Nanobody variants against a Helicobacter DNA repair methyltransferase

The starting design was a 119-residue nanobody modelled against methylated-DNA--[protein]-cysteine S-methyltransferase from an uncultured Helicobacter species. All structures and binding effects here were computed, and only experiments could confirm them.

Target: MVLVKCVLTPIGKLYVGAENEQIVALDMSRLEGDEASNHPLLCEAARQLEAYFSKKLRTFSLPLNPSGSAFQKAVWRELCAIPYGEVRSYQEIACAVGNAKASRAVGNANNKNPLMIIVPCHRVLSHSYHTLGFSPKALGGYAFGLETKQYLLRLEGVL

Starting design: ELQLVESGGGLVQAGGSLTVSCAASGFTFSEYLSGWSRQAPGKERELVAAINPNGRTQYADTVKGRFTISRDNAKNTLYLQMNSLKPEDTAMYYCAKLDISGPFLEWYWGQGTQVTVSG

Numbering runs sequentially along each chain, without an antibody scheme. The binder's framework residues Ser37, Arg45, Glu46, Leu47 and Trp109, together with Trp107 of CDR3, gathered around the target's loop residue Glu21. CDR1 and CDR2 met the target helix running from Pro40 to Arg47. CDR3 lay along the target loop from Ser61 to Pro66 and reached the helix bearing Trp76 and Arg77. Each trial was made from the best design so far, the incumbent, and compared with it.

Trial 1. Mutating phenylalanine 104 to aspartate in CDR3 made predicted affinity fall sharply. Phe104 had rested against the target's Pro66, Lys73, Trp76 and Arg77, whereas the variant could not be placed reliably. A short, charged side chain was probably a poor substitute against the rings and aliphatic stems of that patch.

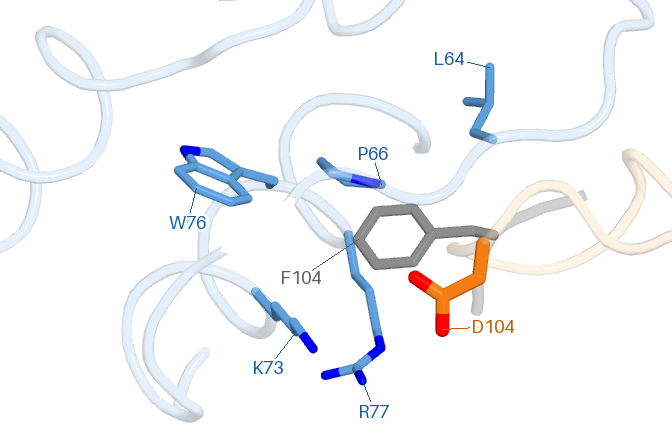
Phenylalanine 104 (gray) to aspartate (orange), overlaid on the earlier pose, with target Pro66, Lys73, Trp76 and Arg77 in blue. The close-ups each come from a single predicted structure, whose polar contacts are dashed; the text follows the consensus of the predictions, so the two can differ.

Trial 2. With leucine 33 changed to proline in CDR1, the design was expected to be a much weaker binder. Leu33 had leaned on the target's Glu44, and no dependable binding mode emerged without it. Proline restricts the backbone and lacks an amide hydrogen, so it may have distorted CDR1.

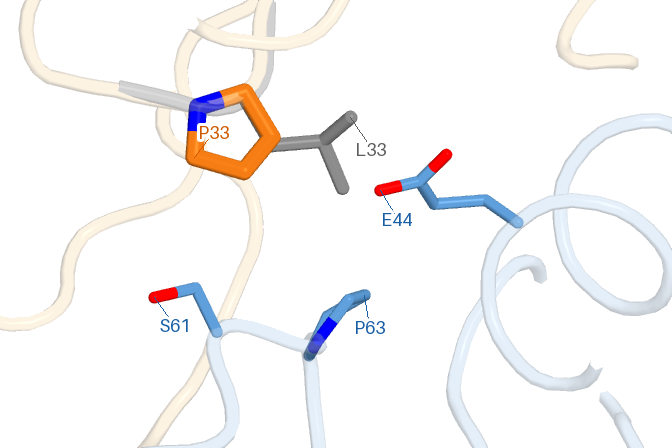
Leucine 33 to proline, overlaid on the earlier pose beside target Glu44, Ser61 and Pro63.

Trial 3. Leucine 33 to isoleucine was combined with leucine 105 to aspartate in CDR3, and predicted affinity fell steeply. Leu33 had touched target Glu44, while Leu105 had touched Ser61 and shared a backbone hydrogen bond with Leu64. The variant's placement was uncertain, leaving the effects of altered branching and added charge unresolved.

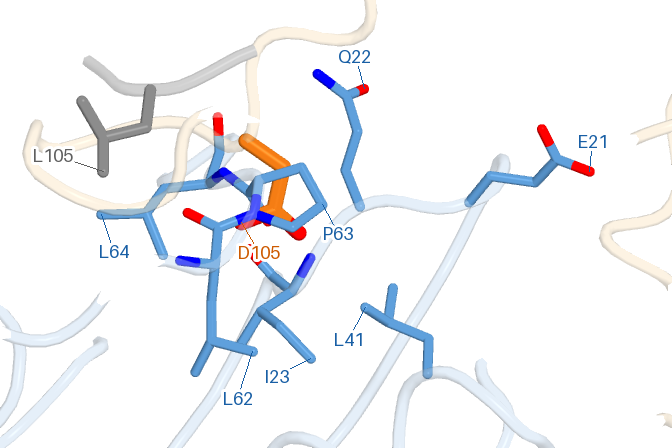
Leucine 105 to aspartate, overlaid on the earlier pose with target Glu21, Leu62, Pro63 and Leu64.

Trial 4. Predicted affinity rose greatly on changing leucine 105 to tyrosine, and this variant became the incumbent. Tyr105 kept both the contact with target Ser61 and the backbone bond to Leu64, while the binder's Phe104 gained a contact with target Cys80. The benefit may therefore have come partly from better seating of the neighbouring ring.

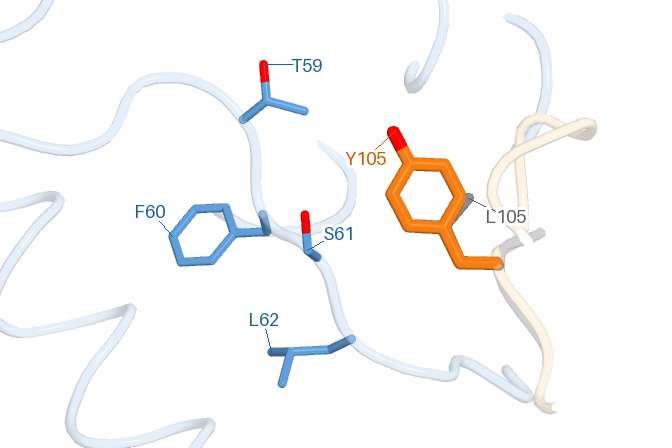
Leucine 105 to tyrosine beside target Thr59, Phe60, Ser61 and Leu62.

Trial 5. Tryptophan 107 to phenylalanine, in CDR3, lowered predicted affinity by a wide margin. Trp107 had packed against target Glu21 and Pro63 and hydrogen-bonded to the Glu21 backbone. The variant had no well-defined position on the target, plausibly because phenylalanine is smaller and lacks the indole NH donor.

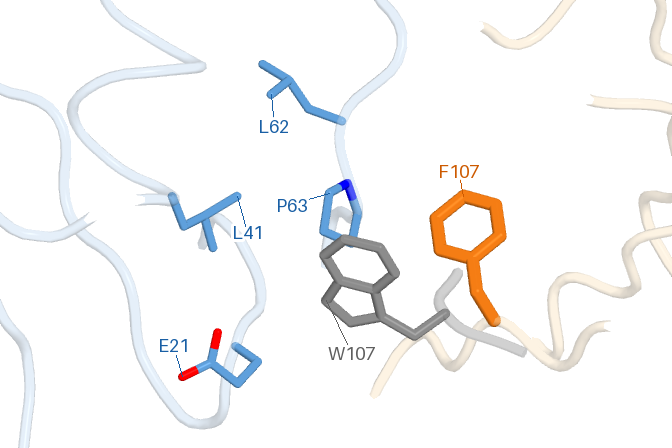
Tryptophan 107 to phenylalanine among target Glu21, Leu41, Leu62 and Pro63.

Trial 6. Serine 34 to threonine in CDR1, paired with tyrosine 105 to phenylalanine, was expected to give a far weaker binder. Neither residue at 34 touched the target consistently, and Phe105 retained tyrosine's contacts with target Ser61 and Leu64. The contacts did not explain the loss, which could have come from either mutation.

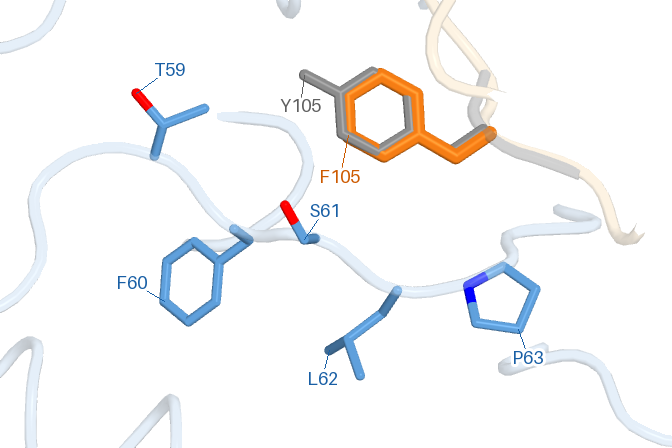
Tyrosine 105 to phenylalanine along the target stretch from Thr59 to Pro63.

Trial 7. Changing glutamine 58 to tyrosine in CDR2 raised predicted affinity, and the mutation was carried forward. Gln58 had lain against target Pro40 and Cys43. Tyr58 kept these contacts and also reached Glu44, packing against it and forming a hydrogen bond, and the binder's Asn52 engaged Glu44 in the same ways. A ring tipped with a hydroxyl appeared to suit this partly nonpolar, partly acidic helix face.

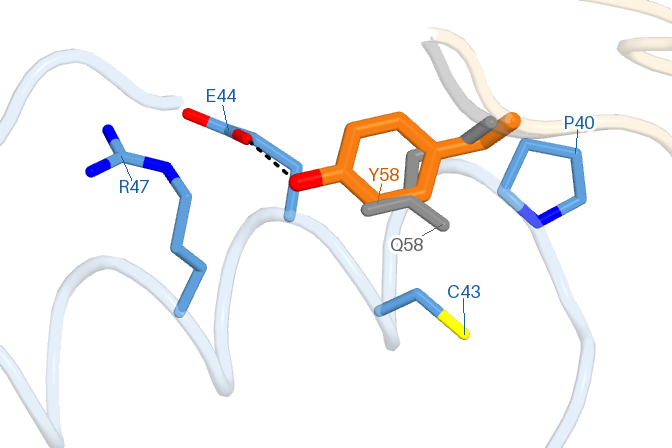
Glutamine 58 to tyrosine beside target Pro40, Cys43, Glu44 and Arg47.

Trial 8. Returning tyrosine 105 to leucine made predicted affinity fall. Leucine kept the contacts with target Ser61 and Leu64 and added Leu62, but the binder's Phe104 exchanged target Cys80 for Lys73. Together with trial 4, this suggested that position 105 mattered partly through its effect on Phe104.

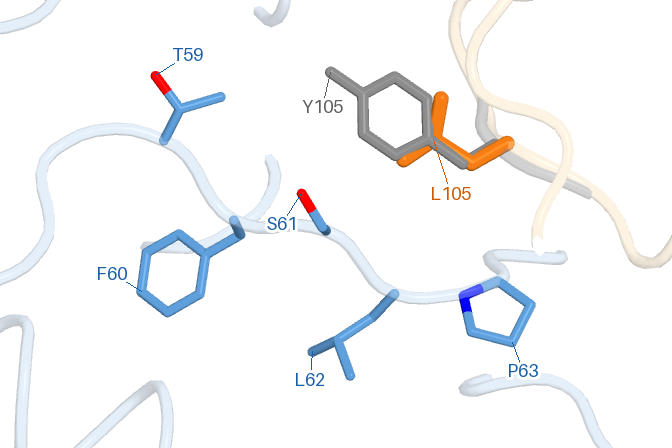
Tyrosine 105 to leucine near target Phe60, Ser61, Leu62 and Pro63.

Trial 9. A variant combining phenylalanine 104 to aspartate with tyrosine 105 to phenylalanine was expected to bind much more weakly. Asp104 formed a salt bridge with target Arg77 but gave up Pro66, Trp76 and Cys80. Phe105 still touched Ser61 but lacked the backbone bond to Leu64. The binder's Pro103 also left target Arg77, while its Trp109 gained contact with Glu21. Lost packing probably outweighed the charge pair, though the two mutations' shares were unclear.

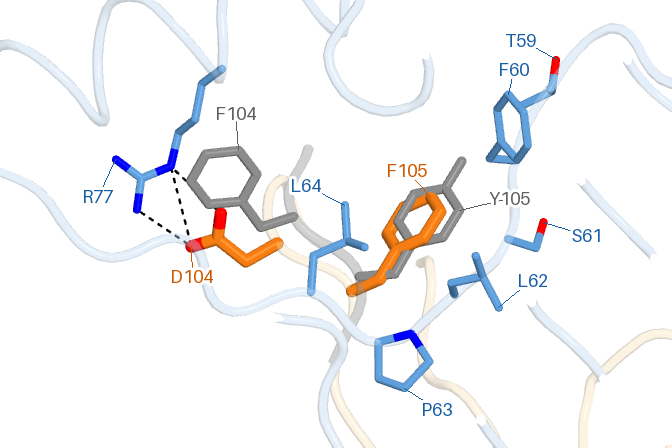
Phenylalanine 104 to aspartate and tyrosine 105 to phenylalanine, with target Ser61, Leu64 and Arg77.

Trial 10. Arginine 56 to tryptophan in CDR2 and phenylalanine 104 to asparagine together brought a large fall in predicted affinity. Trp56 lay against target Arg47 as arginine had, and the binder's Trp109 picked up Glu21. Asn104, however, only grazed Arg77 of the target patch that phenylalanine had covered. This pointed to position 104 without excluding a cost at 56.

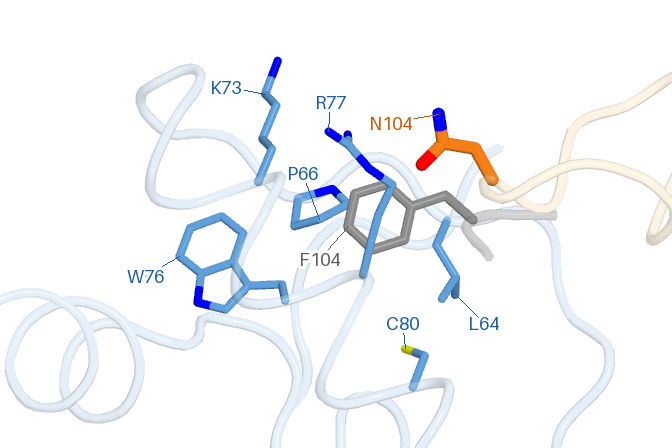
Phenylalanine 104 to asparagine facing target Pro66, Trp76, Arg77 and Cys80.

Trial 11. Predicted affinity dropped heavily with asparagine 52 to glutamate in CDR2. Asn52 had touched and hydrogen-bonded to target Glu44, and the variant yielded no trustworthy complex. Glutamate removed a donor and would have set one negative charge near another, a likely source of repulsion.

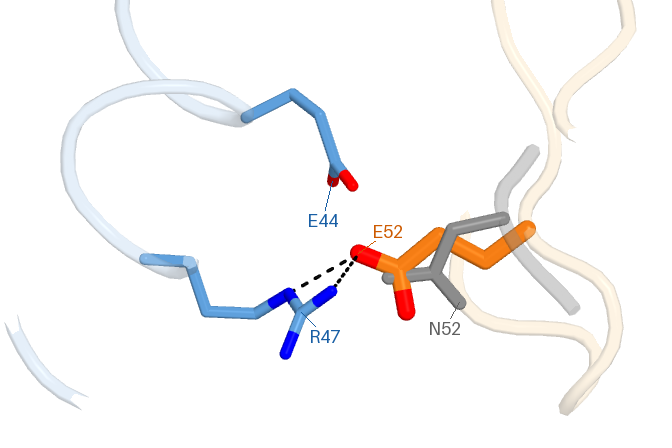
Asparagine 52 to glutamate beside target Glu44 and Arg47.

Trial 12. Leucine 98 to histidine, in CDR3, was expected to make a far weaker binder. His98 preserved leucine's packing against target Ser61, Leu62 and Pro63 and added hydrogen bonds to Ser61 and the Leu62 backbone. The binder's Phe104 gained packing and a backbone bond with Leu64, but its Ala60 lost target Pro40 and its Tyr105 lost Ser61. The new bonds may not have repaid the cost of burying a polar ring and loosening other contacts.

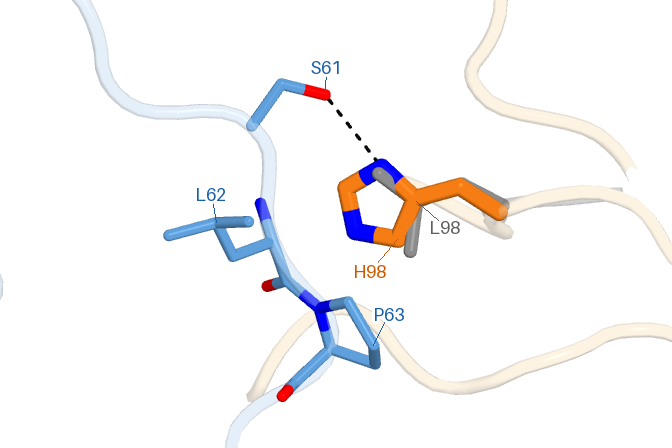
Leucine 98 to histidine against target Ser61, Leu62 and Pro63.

Trial 13. Alanine 50 to glycine in CDR2 accompanied leucine 98 to glutamine, and predicted affinity fell far below the incumbent's. Ala50 had only brushed target Pro40, whereas Leu98 had covered Ser61 through Pro63. The variant could not be positioned with confidence. Polarity at 98 was again a plausible cause, as was added flexibility from glycine.

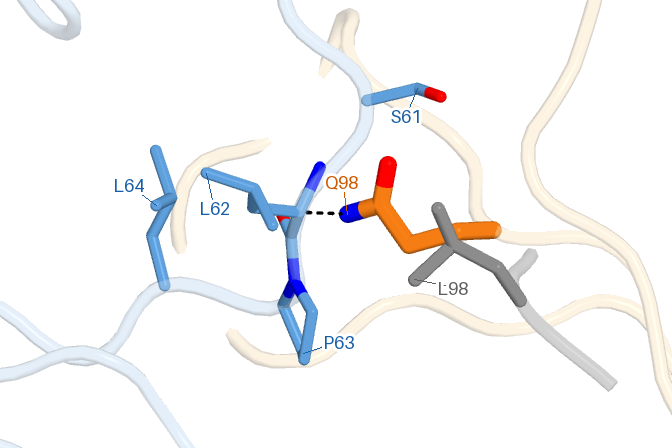
Leucine 98 to glutamine along target Ser61, Leu62, Pro63 and Leu64.

Trial 14. Isoleucine 100 to threonine and tyrosine 105 to histidine, both in CDR3, were expected to give a stronger binder, and both entered the incumbent. Position 100 made no lasting target contact before or after. His105 lost the packing against target Ser61 but kept the backbone bond to Leu64, and the binder's Phe104 gained its own backbone bond to that residue. Closer backbone pairing may have helped, though neither mutation could be credited alone.

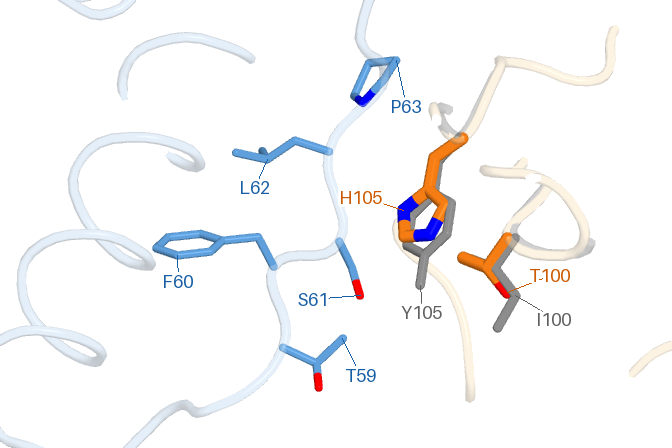
Tyrosine 105 to histidine and isoleucine 100 to threonine, with target Thr59 through Pro63.

Trial 15. Mutating leucine 98 to valine and histidine 105 to valine cut predicted affinity severely. The original residues had held the target loop from Ser61 to Leu64, and the variant found no convincing arrangement. Short, beta-branched valine might have failed to reach the loop at 98 or disturbed the backbone at 105.

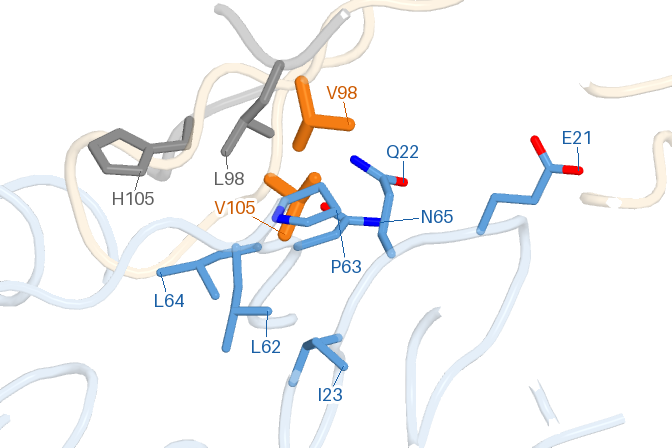
Histidine 105 to valine and leucine 98 to valine, overlaid on the earlier pose near target Glu21, Leu62, Pro63 and Leu64.

Trial 16. Asparagine 54 to aspartate in CDR2 left predicted affinity essentially unchanged, and the incumbent was retained. A glancing contact with target Arg47 became a salt bridge. The attraction may have been offset by the cost of stripping water from the charged groups.

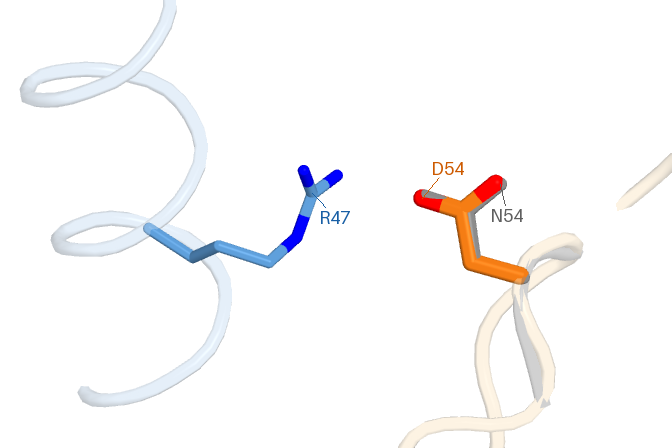
Asparagine 54 to aspartate beside target Arg47.

Trial 17. Phenylalanine 104 to aspartate, now in the design carrying Tyr58, Thr100 and His105, caused a large drop in predicted affinity. Asp104 touched target Arg77 and formed a salt bridge with it, but lost Pro66, Trp76, Cys80 and the backbone bond to Leu64. With no accompanying mutation, this supported the inference that the charge pair could not replace the ring.

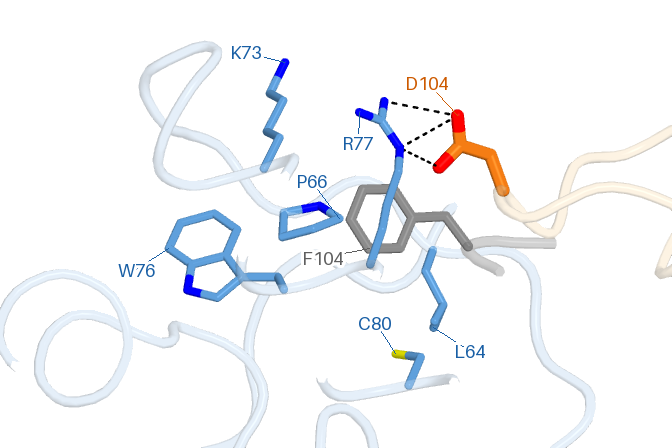
Phenylalanine 104 to aspartate among target Leu64, Pro66, Trp76, Arg77 and Cys80.

The best design overall came from trial 14 and was expected to be a much stronger binder than the start. It carried glutamine 58 to tyrosine, isoleucine 100 to threonine and leucine 105 to histidine.

Final design: ELQLVESGGGLVQAGGSLTVSCAASGFTFSEYLSGWSRQAPGKERELVAAINPNGRTYYADTVKGRFTISRDNAKNTLYLQMNSLKPEDTAMYYCAKLDTSGPFHEWYWGQGTQVTVSG

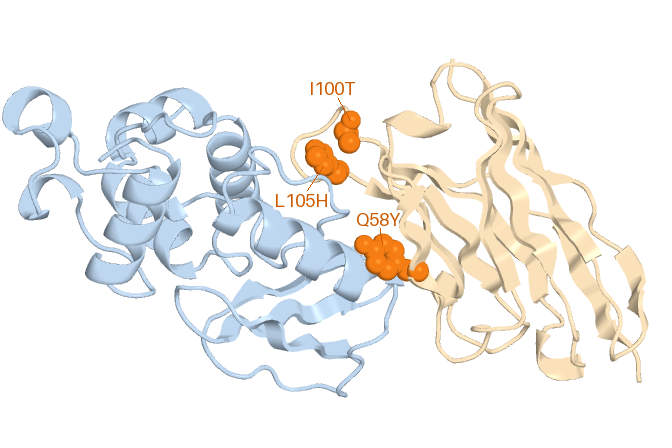
The final complex, with the target pale blue, the binder pale orange and the changed side chains Tyr58, Thr100 and His105 as orange spheres.

Against this target, the predictions favored a CDR3 that combined nonpolar packing with backbone hydrogen bonds. This meant aromatic Phe104 against target Pro66, Trp76, Arg77 and Cys80, Leu98 against Ser61 through Pro63, and Trp107 joining the framework around Glu21. At 105, tyrosine was preferred to leucine, and histidine did better still alongside Thr100, with the backbone bond to target Leu64 present in each case. Facing target Glu44, the predictions favored the neutral hydrogen-bond donors Tyr58 and Asn52.

They disfavored small polar or acidic residues at 104, histidine at 98, glutamate at 52, proline at 33 and phenylalanine at 107. Glutamine and valine at 98 also fared poorly, though they were tried only with other mutations. Added salt bridges to the target's Arg47 or Arg77 brought no predicted gain.